Target, a Rha-family phage regulatory protein from Bacillota (the chain may be one domain of it): MTKLKEERTARVQAERTNAILMHVNKTYTATEIAKELGFKSAIALNNDLGSRKIQFRQNDTWLLYSRYADCGYVEIKQEVLDNGKVIYHRRFTQLGREWLVKIYNKEQLKASVN
Starting binder, a 71-residue minibinder and the first baseline: NNNMTRAELLRAIRIMLIMFIVVQRMIDRTEELIERTSSRRVRRALERELRRLRRIRRRIFEALQRLARQQ

Structure prediction before any mutation:
């Protein structure tokens, strides 16, 4: 039984790693992640992450708390507008996507087992 | 300079992939230990190690991103 669980765990880890590496340069908006996780909107996802103390809002931007901030979960995409103004978009990386999927799948498994 | 041969590039990617897998296993193990410990002192130590491992994984991931752009 322990060896079968170890084999299943290793297979799941290999599948996660493969998914990350196949799309290493792809990034995702909060809207895309929200759709994947079953949230109504990016706003709903961001608020839920805020309630979990994963991130906080500063000006019109969500920022990860320090324990998550240097893990490579997000990138900031810079855009320069035609008038020279610079805007910044937060994008989730493949690491960030997998991390959020893991958080919410863990919650889903707990609910179904009860 | 950036003129790696294809063989050198593929070797570098393979090394980074192996390192990524190893570090990911260490992260998963550390997360399991955090869930099982009841000691606050031990949990804090494990959380520091987890942050360290996640930074290492970030560096490997960023290296893979750079190598993938050179293809």
């Amino acid at each position: 039984m322990t060896k079968l669980k170890e084999e299943r765990t290793a297979r799941v880890q290999a599948e996660r790693t493969n998914a990350i590496l196949m799309h290493v340069n792809k990034t995702y908006t909060a809207t895309e992640i929200a759709k994947e996780l079953g949230f109504k909107s990016a706003i709903a996802l961001n608020n839920d992450l805020g309630s979990r103390k994963i991130q906080f809002r500063q000006n019109d931007t969500w920022l990860l708390y320090s324990r998550y901030a240097d893990c490579g979960y997000v990138e900031i995409k810079q855009e320069v507008l035609d008038n020279g103004k610079v805007i910044y978009h937060r994008r989730f990386t493949q690491l960030g996507r997998e991390w959020l999927v893991k958080i919410y799948n863990k919650e889903q498994l707990k609910a179904s087992v009860n | 300079n950036n003129n790696m041969t294809r063989a050198e590039l593929l070797r570098a990617i393979r090394i980074m992939l192996i390192m990524f897998i190893v570090v990911q296993r260490m992260i998963d193990r550390t997360e399991e230990l955090i869930e099982r410990t009841s000691s606050r002192r031990v949990r804090r130590a494990l959380e520091r190690e987890l942050r360290r491992l996640r930074r290492i994984r970030r560096r490997i991931f960023e290296a893979l991103q750079r190598l993938a752009r050179q293809q």

The site on the target combined a greasy patch (I20, L21, V24 and L95), two lysines (K102 and K106), and a polar loop region running from R67 to Y73, with N25 and E75 close by. The starting binder met it with two helices. On helix 1, F20 packed on the target's I20 and L95, D28 and E31 formed salt bridges with K102, and E35 formed one with K106. On helix 2, F61 lay across I20, V24, T93, Q94 and L95; Q65 hydrogen-bonded to E75 and the backbone of V24; and R51, R54, R55, R57 and R58 covered the loop. The structures were modelled, and every binding effect was inferred from those models; nothing here was measured.

Round one combined E31G on helix 1 with R55H and R69Q on helix 2. Evaluated together, they gave a binder predicted to bind far more weakly than the baseline, which was kept. E31 had been paired with K102 and R55 with D70, while R69 only grazed N25. The variant had no reliable modelled placement, so its new contacts could not be read. Glycine has no side chain to offer a lysine, which probably hurt, but the three mutations were not separated.

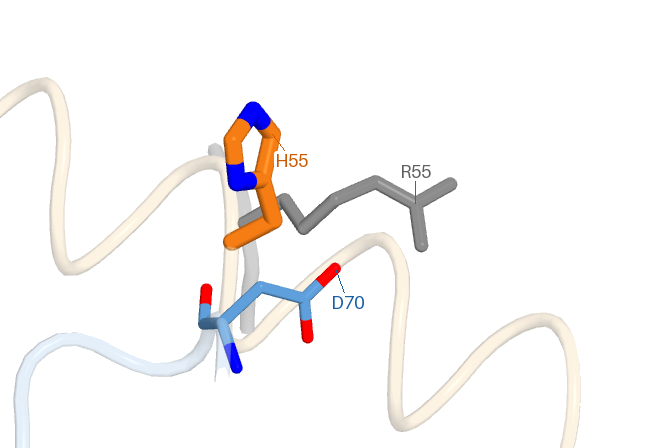
Close-up of R55H laid onto the earlier design's pose, with the target's D70 drawn; the old side chain is gray, the new one orange and the target residue blue. These views use one predicted model apiece and draw its polar contacts as dashes; the discussion ignores those that don't recur across predictions.

Round two carried D28W on helix 1 and R55N on helix 2. One would expect this variant to bind the target much more weakly than the baseline, which stayed in place. D28 had held a salt bridge with K102, and R55 one with D70. Tryptophan and asparagine are both uncharged, so neither could restore its ion pair, a likely reason for the drop. The model gave no trustworthy pose to show what replaced them.

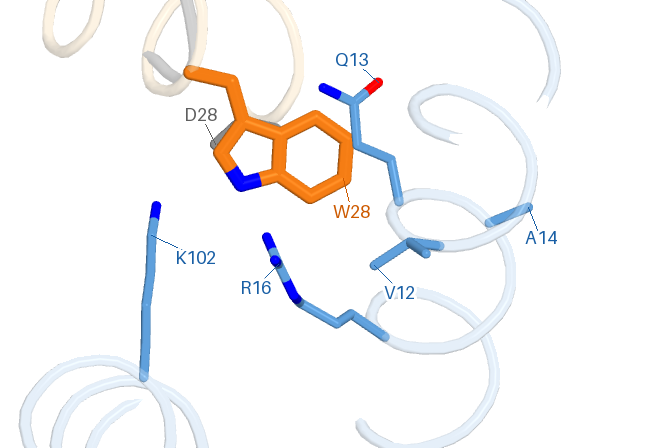
Close-up of D28W laid onto the earlier design's pose, with the target's V12, Q13, A14, R16 and K102 drawn.

Round three joined R25P and D28V on helix 1 to R55H on helix 2. Note re this trio: predicted to weaken affinity for the target severely, so the baseline stood. R25 had only brushed Q13, whereas D28 and R55 each held a salt bridge, with K102 and D70. Valine cannot pair with a lysine, and proline tends to disrupt a helix; either could have contributed. The binder was not placed confidently, and the shares could not be divided.

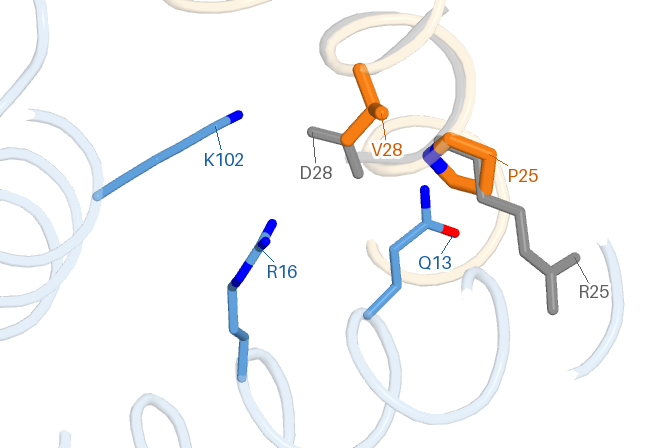
Close-up of D28V and R25P laid onto the earlier design's pose, with the target's Q13, R16 and K102 drawn.

Round four tested E31H on helix 1 with L64F on helix 2. Binding to the target, given both mutations, was predicted to drop sharply, and the baseline was unchanged. E31 had given K102 a negative partner; histidine is neutral or positive and cannot do that, which probably counted against it. L64 had made only marginal contact with L21 and V24, so the effect of the larger phenylalanine was unclear, particularly without a dependable pose.

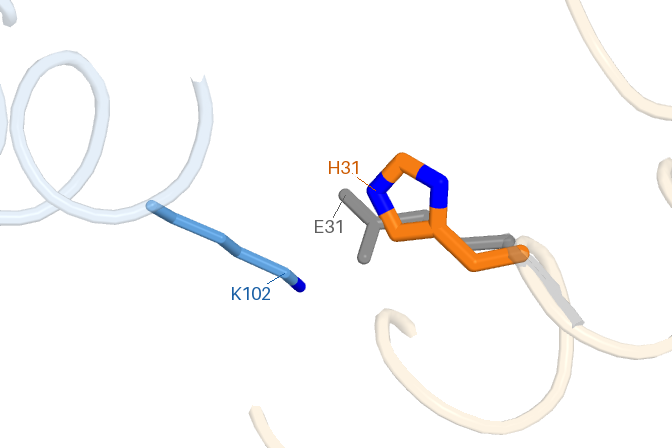
Close-up of E31H laid onto the earlier design's pose, with the target's K102 drawn.

Round five changed two helix 2 arginines, R55K and R57M. Evaluated as a pair, they gave a binder predicted to bind more weakly than the baseline, a plain loss, and were dropped. This complex could be read. K55 still packed on D70 but no longer formed the salt bridge. M57 gave up the hydrogen bond R57 had made to Y73 and packed on L95 instead, while the unchanged R58 gained a hydrogen bond to the backbone of D70. The lost polar contacts probably outweighed the gains.

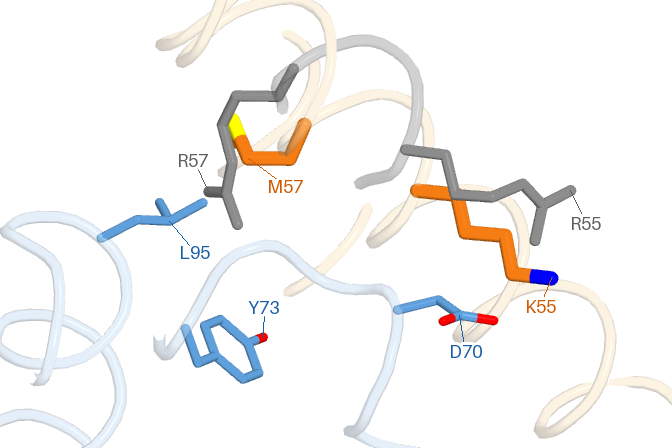
Close-up of R57M and R55K, with the target's D70, Y73 and L95 drawn.

Round six put F20P and I21P into helix 1 and F61V into helix 2. One would expect the triple mutant to bind far more weakly than the baseline, which was retained. F20 had packed on I20 and L95, I21 had lightly touched T17, and F61 had covered I20, V24, T93, Q94 and L95. Two adjacent prolines would be expected to disturb helix 1, and valine is much smaller than phenylalanine. No confident placement emerged, and the combination hid which change mattered most.

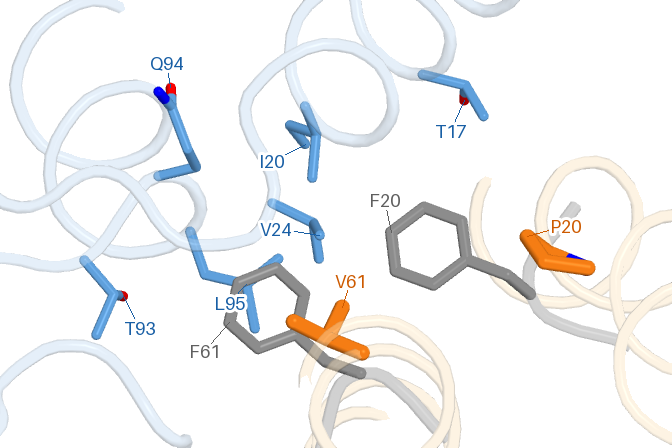
Close-up of F61V and F20P laid onto the earlier design's pose, with the target's T17, I20, V24, T93, Q94 and L95 drawn.

Round seven paired F20T on helix 1 with Q65Y on helix 2. Note re this pair: a large predicted loss of affinity for the target, with the baseline kept. F20 had packed on I20 and L95, and threonine is smaller and more polar, a poorer match for that greasy surface. Q65 had hydrogen-bonded to E75 and to the backbone of V24. Whether tyrosine kept any of this was unknown, because the predicted pose was unreliable.

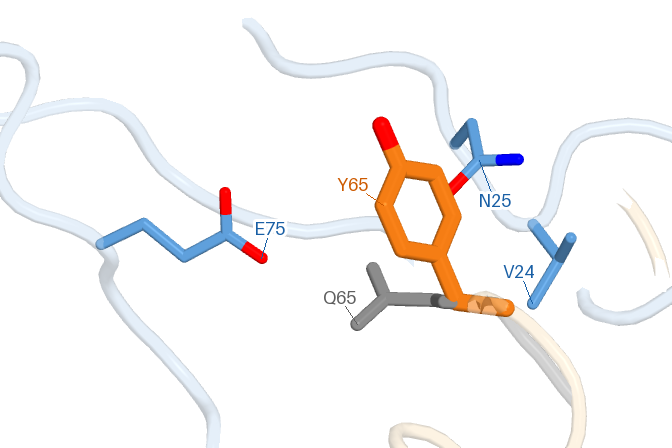
Close-up of Q65Y laid onto the earlier design's pose, with the target's V24, N25 and E75 drawn.

Round eight was a single mutation, A68N, near the end of helix 2. Binding was predicted to drop far below the baseline, which remained. A68 had only skimmed V24 and N25. Asparagine is larger and more polar than alanine, but so slight a starting contact did not explain so large a fall, and the model offered no firm pose to examine.

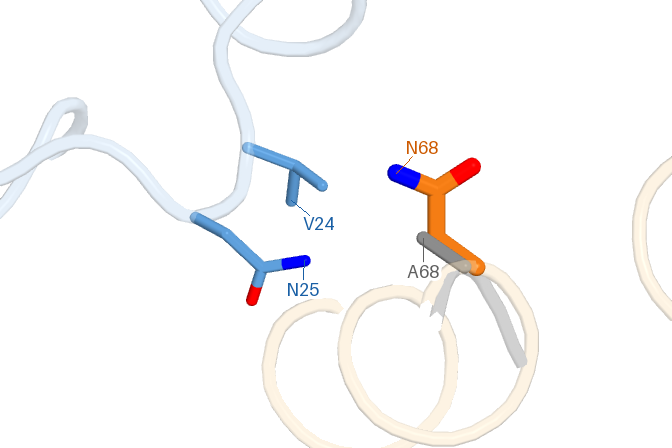
Close-up of A68N laid onto the earlier design's pose, with the target's V24 and N25 drawn.

Round nine brought together Q24N on helix 1 and R54H and R69Y on helix 2. Evaluated as a set, they gave a binder predicted to bind much more weakly than the baseline, so none was carried forward. Q24 had made no lasting contact with the target, R54 had packed on C71, and R69 had grazed N25. Histidine is shorter than arginine and may have covered C71 less well, but these modest contacts did not account for the size of the loss.

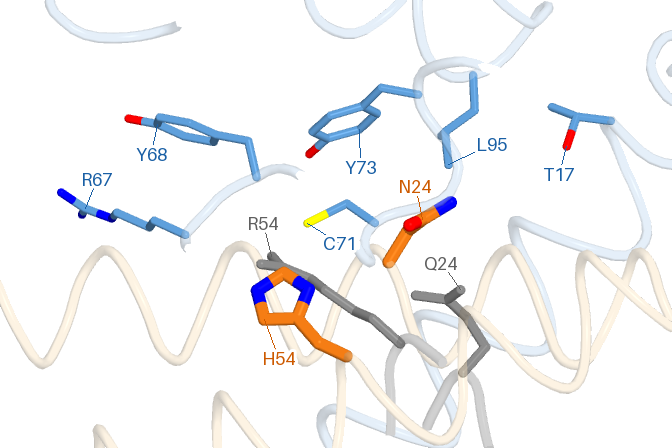
Close-up of R54H and Q24N, with the target's T17, R67, Y68, C71, Y73 and L95 drawn.

Round ten made one change on helix 2, Q65F. One would expect this variant to bind the target far more weakly than the baseline, which held. Q65 had hydrogen-bonded to E75 and to the backbone of V24 while packing on V24 and N25. Phenylalanine's side chain cannot hydrogen-bond in that way, so the loss of both polar links probably explained much of the drop. The new arrangement itself was not confidently modelled.

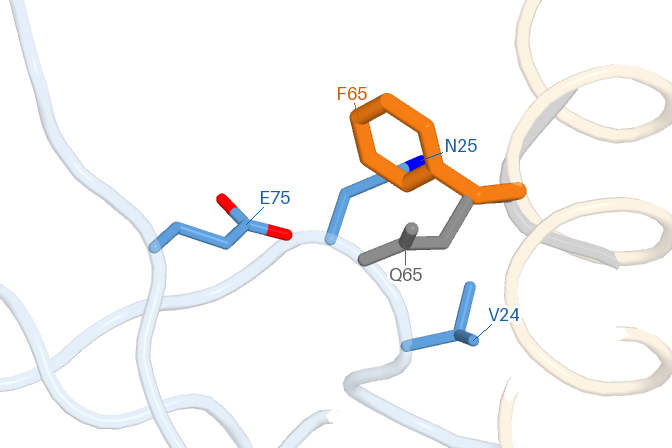
Close-up of Q65F laid onto the earlier design's pose, with the target's V24, N25 and E75 drawn.

Round eleven combined L17E on helix 1 with R54P and R69G on helix 2. Note re these three: predicted to weaken affinity for the target by a wide margin, leaving the baseline as it was. L17 had lightly touched L21, R54 had packed on C71, and R69 had skirted N25. A charged glutamate suits a leucine poorly, and proline may have upset helix 2. With no settled pose, the damage could not be assigned.

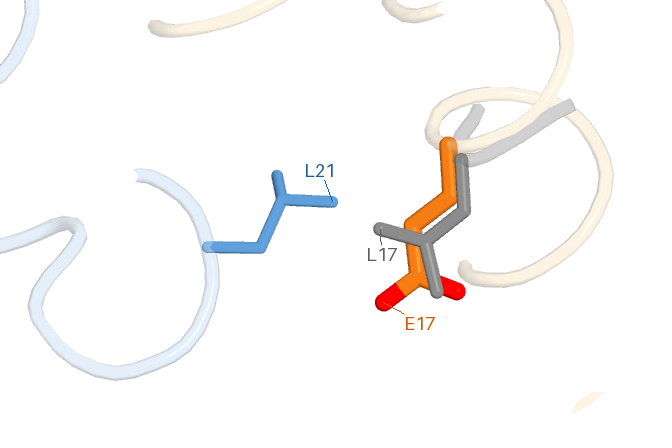
Close-up of L17E laid onto the earlier design's pose, with the target's L21 drawn.

Round twelve carried D28H on helix 1 with F61L and R69T on helix 2. Binding to the target was predicted to drop steeply, and the baseline was kept. D28 had been K102's salt-bridge partner, a role that histidine, neutral or positive, cannot fill. F61 had spanned I20, V24, T93, Q94 and L95, and R69 had barely reached N25. The lost ion pair was a likely factor, but the three changes were never split, and the pose was too uncertain to read.

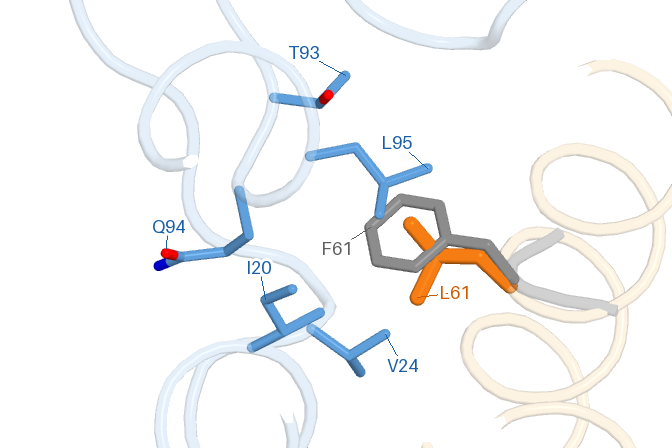
Close-up of F61L laid onto the earlier design's pose, with the target's I20, V24, T93, Q94 and L95 drawn.

Round thirteen introduced R36N on helix 1 and R51H and Q65R on helix 2. Evaluated together, they gave a binder predicted to bind more strongly than the baseline, a plain gain, and all three were carried forward. Position 36 made no steady contact before or after. H51 still packed on R67 and added a hydrogen bond to its backbone. R65 kept the hydrogen bond to the backbone of V24, gained hydrogen bonds to N25, and formed a salt bridge with E75. Arginine's positive charge suits that glutamate, which may have helped, though the credit belonged to the set.

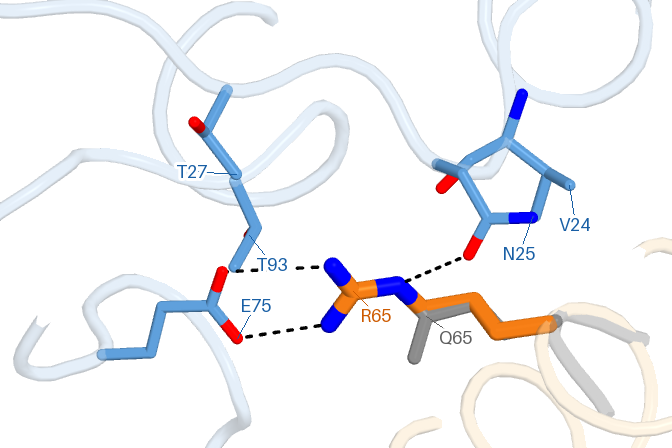
Close-up of Q65R, with the target's V24, N25, T27, E75 and T93 drawn.

Round fourteen, on the new baseline, placed R55E and F61L on helix 2. One would expect this variant to bind far more weakly than that baseline, which stood. R55 was now packing on D70 without a listed salt bridge, and F61 lay against V24, T93, Q94 and L95. Glutamate would set a negative charge near the negative D70, a probable handicap. F61L again came with a partner, and again the predicted placement was not dependable.

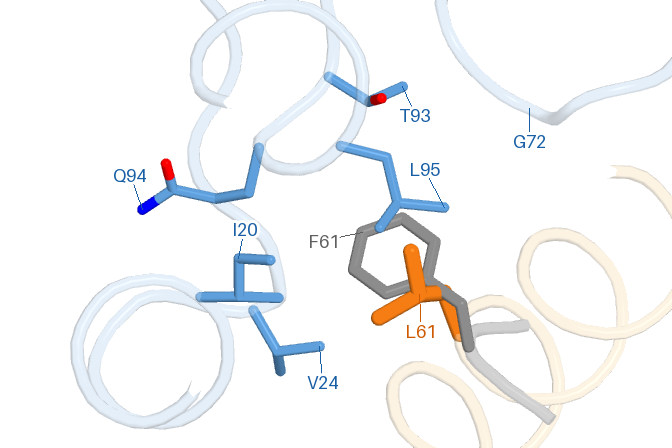
Close-up of F61L laid onto the earlier design's pose, with the target's I20, V24, G72, T93, Q94 and L95 drawn.

Round fifteen was D28N alone, on helix 1. Note re this mutation: a large predicted loss of affinity for the target, so the baseline kept D28. The aspartate had formed a salt bridge with K102. Asparagine is close to it in size but carries no charge, so the result suggested that the negative charge itself mattered here. The variant's own contacts could not be trusted.

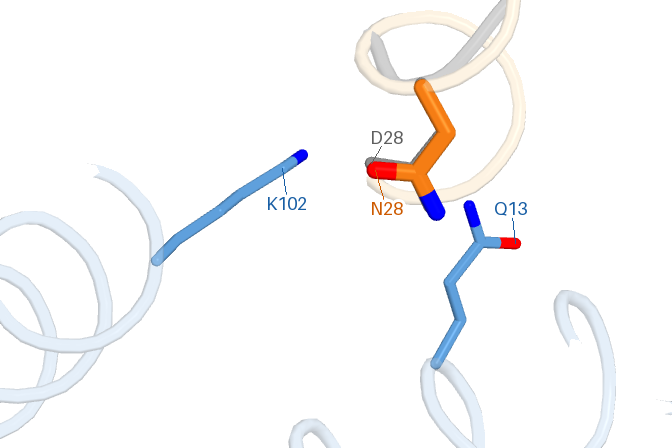
Close-up of D28N laid onto the earlier design's pose, with the target's Q13 and K102 drawn.

Round sixteen tried A68N again, now beside R69A, both near the end of helix 2. Binding to the target was predicted to rise plainly, and both mutations joined the baseline. N68 packed on V24, while A69 only grazed N25, where R69 had hydrogen-bonded. Elsewhere F20 and I21 began packing on L21 and E32 hydrogen-bonded to Q13, though R65 lost its backbone hydrogen bond to N25. The added packing may have outweighed the lost polar contacts. A68N alone had fared badly on the starting design; whether R69A or the altered background made the difference was not tested.

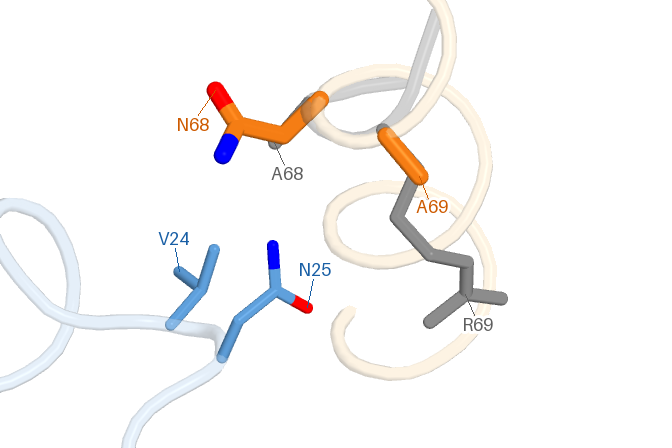
Close-up of A68N and R69A, with the target's V24 and N25 drawn.

Round seventeen combined E31L and E35R on helix 1 with R58A on helix 2. Evaluated as a trio, they gave a binder predicted to bind far more weakly than the baseline, and all were discarded. E31 and E35 had formed salt bridges with K102 and K106; leucine is uncharged, and arginine would repel a lysine. R58 had packed on C71 and G72 and hydrogen-bonded to the backbone of D70, none of which alanine's small side chain could well replace. The lost charge pairing probably weighed heavily, but no pose was firm enough to check.

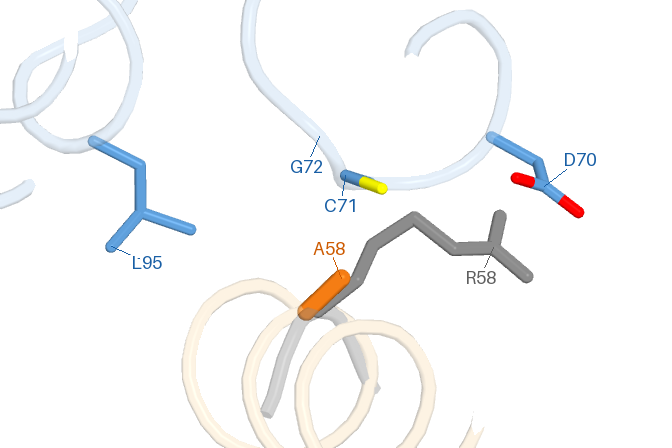
Close-up of R58A laid onto the earlier design's pose, with the target's D70, C71, G72 and L95 drawn.

Round eighteen changed the same helix 2 position by itself, R58F. One would expect this variant to bind the target more tightly than the baseline, a plain gain, and F58 was carried forward. The hydrogen bond to the backbone of D70 went, but F58 packed on D70, C71 and G72. On helix 1, I13 gained packing on L21, and L17 on T17 and I20, while F20 lost T17 and L21 and I21 lost L21. The broad aromatic ring probably suited this patch better than a charged chain.

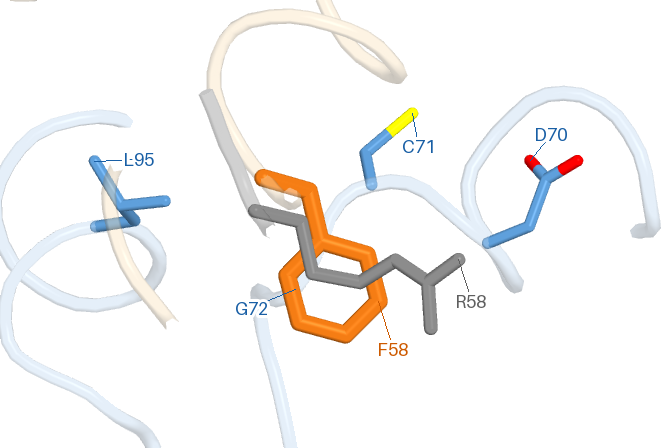
Close-up of R58F, with the target's D70, C71, G72 and L95 drawn.

Round nineteen replaced that phenylalanine, F58M. Note re this mutation: predicted to leave affinity for the target about as it was, so the baseline kept F58. M58 still packed on C71 and G72 but no longer on D70. Methionine is also large and nonpolar, which probably explained why so little changed.

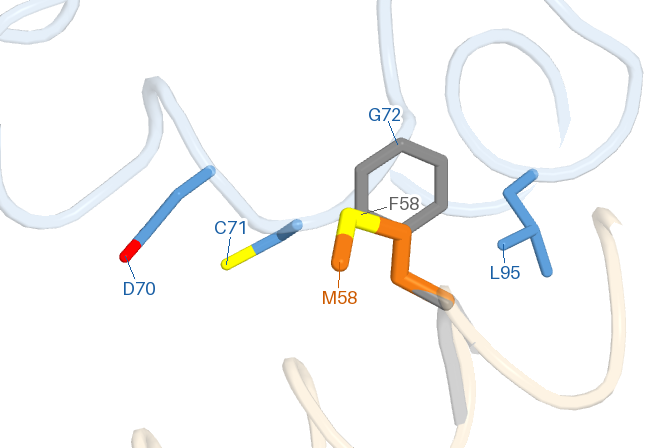
Close-up of F58M, with the target's D70, C71, G72 and L95 drawn.

The best design overall was therefore the one from round eighteen, predicted to bind far more strongly than the starting binder. It carried R36N, R51H, R58F, Q65R, A68N and R69A: NNNMTRAELLRAIRIMLIMFIVVQRMIDRTEELIENTSSRRVRRALERELHRLRRIRFRIFEALRRLNAQQ

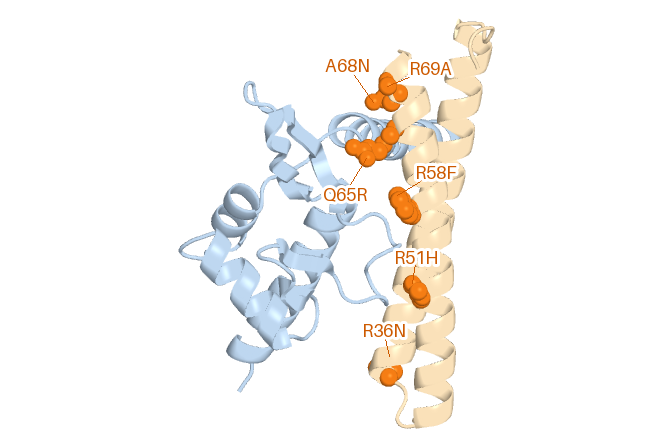
The whole final complex, with the target in pale blue, the binder in pale orange, and the side chains that differ from the start as orange spheres.

Taken together, the predictions favored a binder that put negative charge on helix 1 opposite the target's lysines. D28 was the best supported position, since even D28N alone was costly. E31 and E35 looked similar, but their replacements were always tested in company. Large nonpolar side chains were favored at F20 and F61, against I20, V24 and L95; every substitution there went with a large loss, though never in isolation.

On helix 2, position 58 favored a large nonpolar side chain over C71 and G72, with phenylalanine and methionine about equal and both at least as good as the original arginine. Position 65 favored a side chain able to hydrogen-bond near V24 and reach E75: phenylalanine alone failed there, and arginine arrived in a successful set. R55, beside D70, was best left alone, because lysine, histidine, asparagine and glutamate all appeared in weaker variants, each with other changes. N68 was favored only in the later background with A69, a reminder that a mutation's value can depend on its surroundings.

The predictions advised against removing or reversing the charges that face K102 and K106, and against trimming the aromatic residues over the greasy patch. Prolines within the helices also looked risky, although they were never tried alone.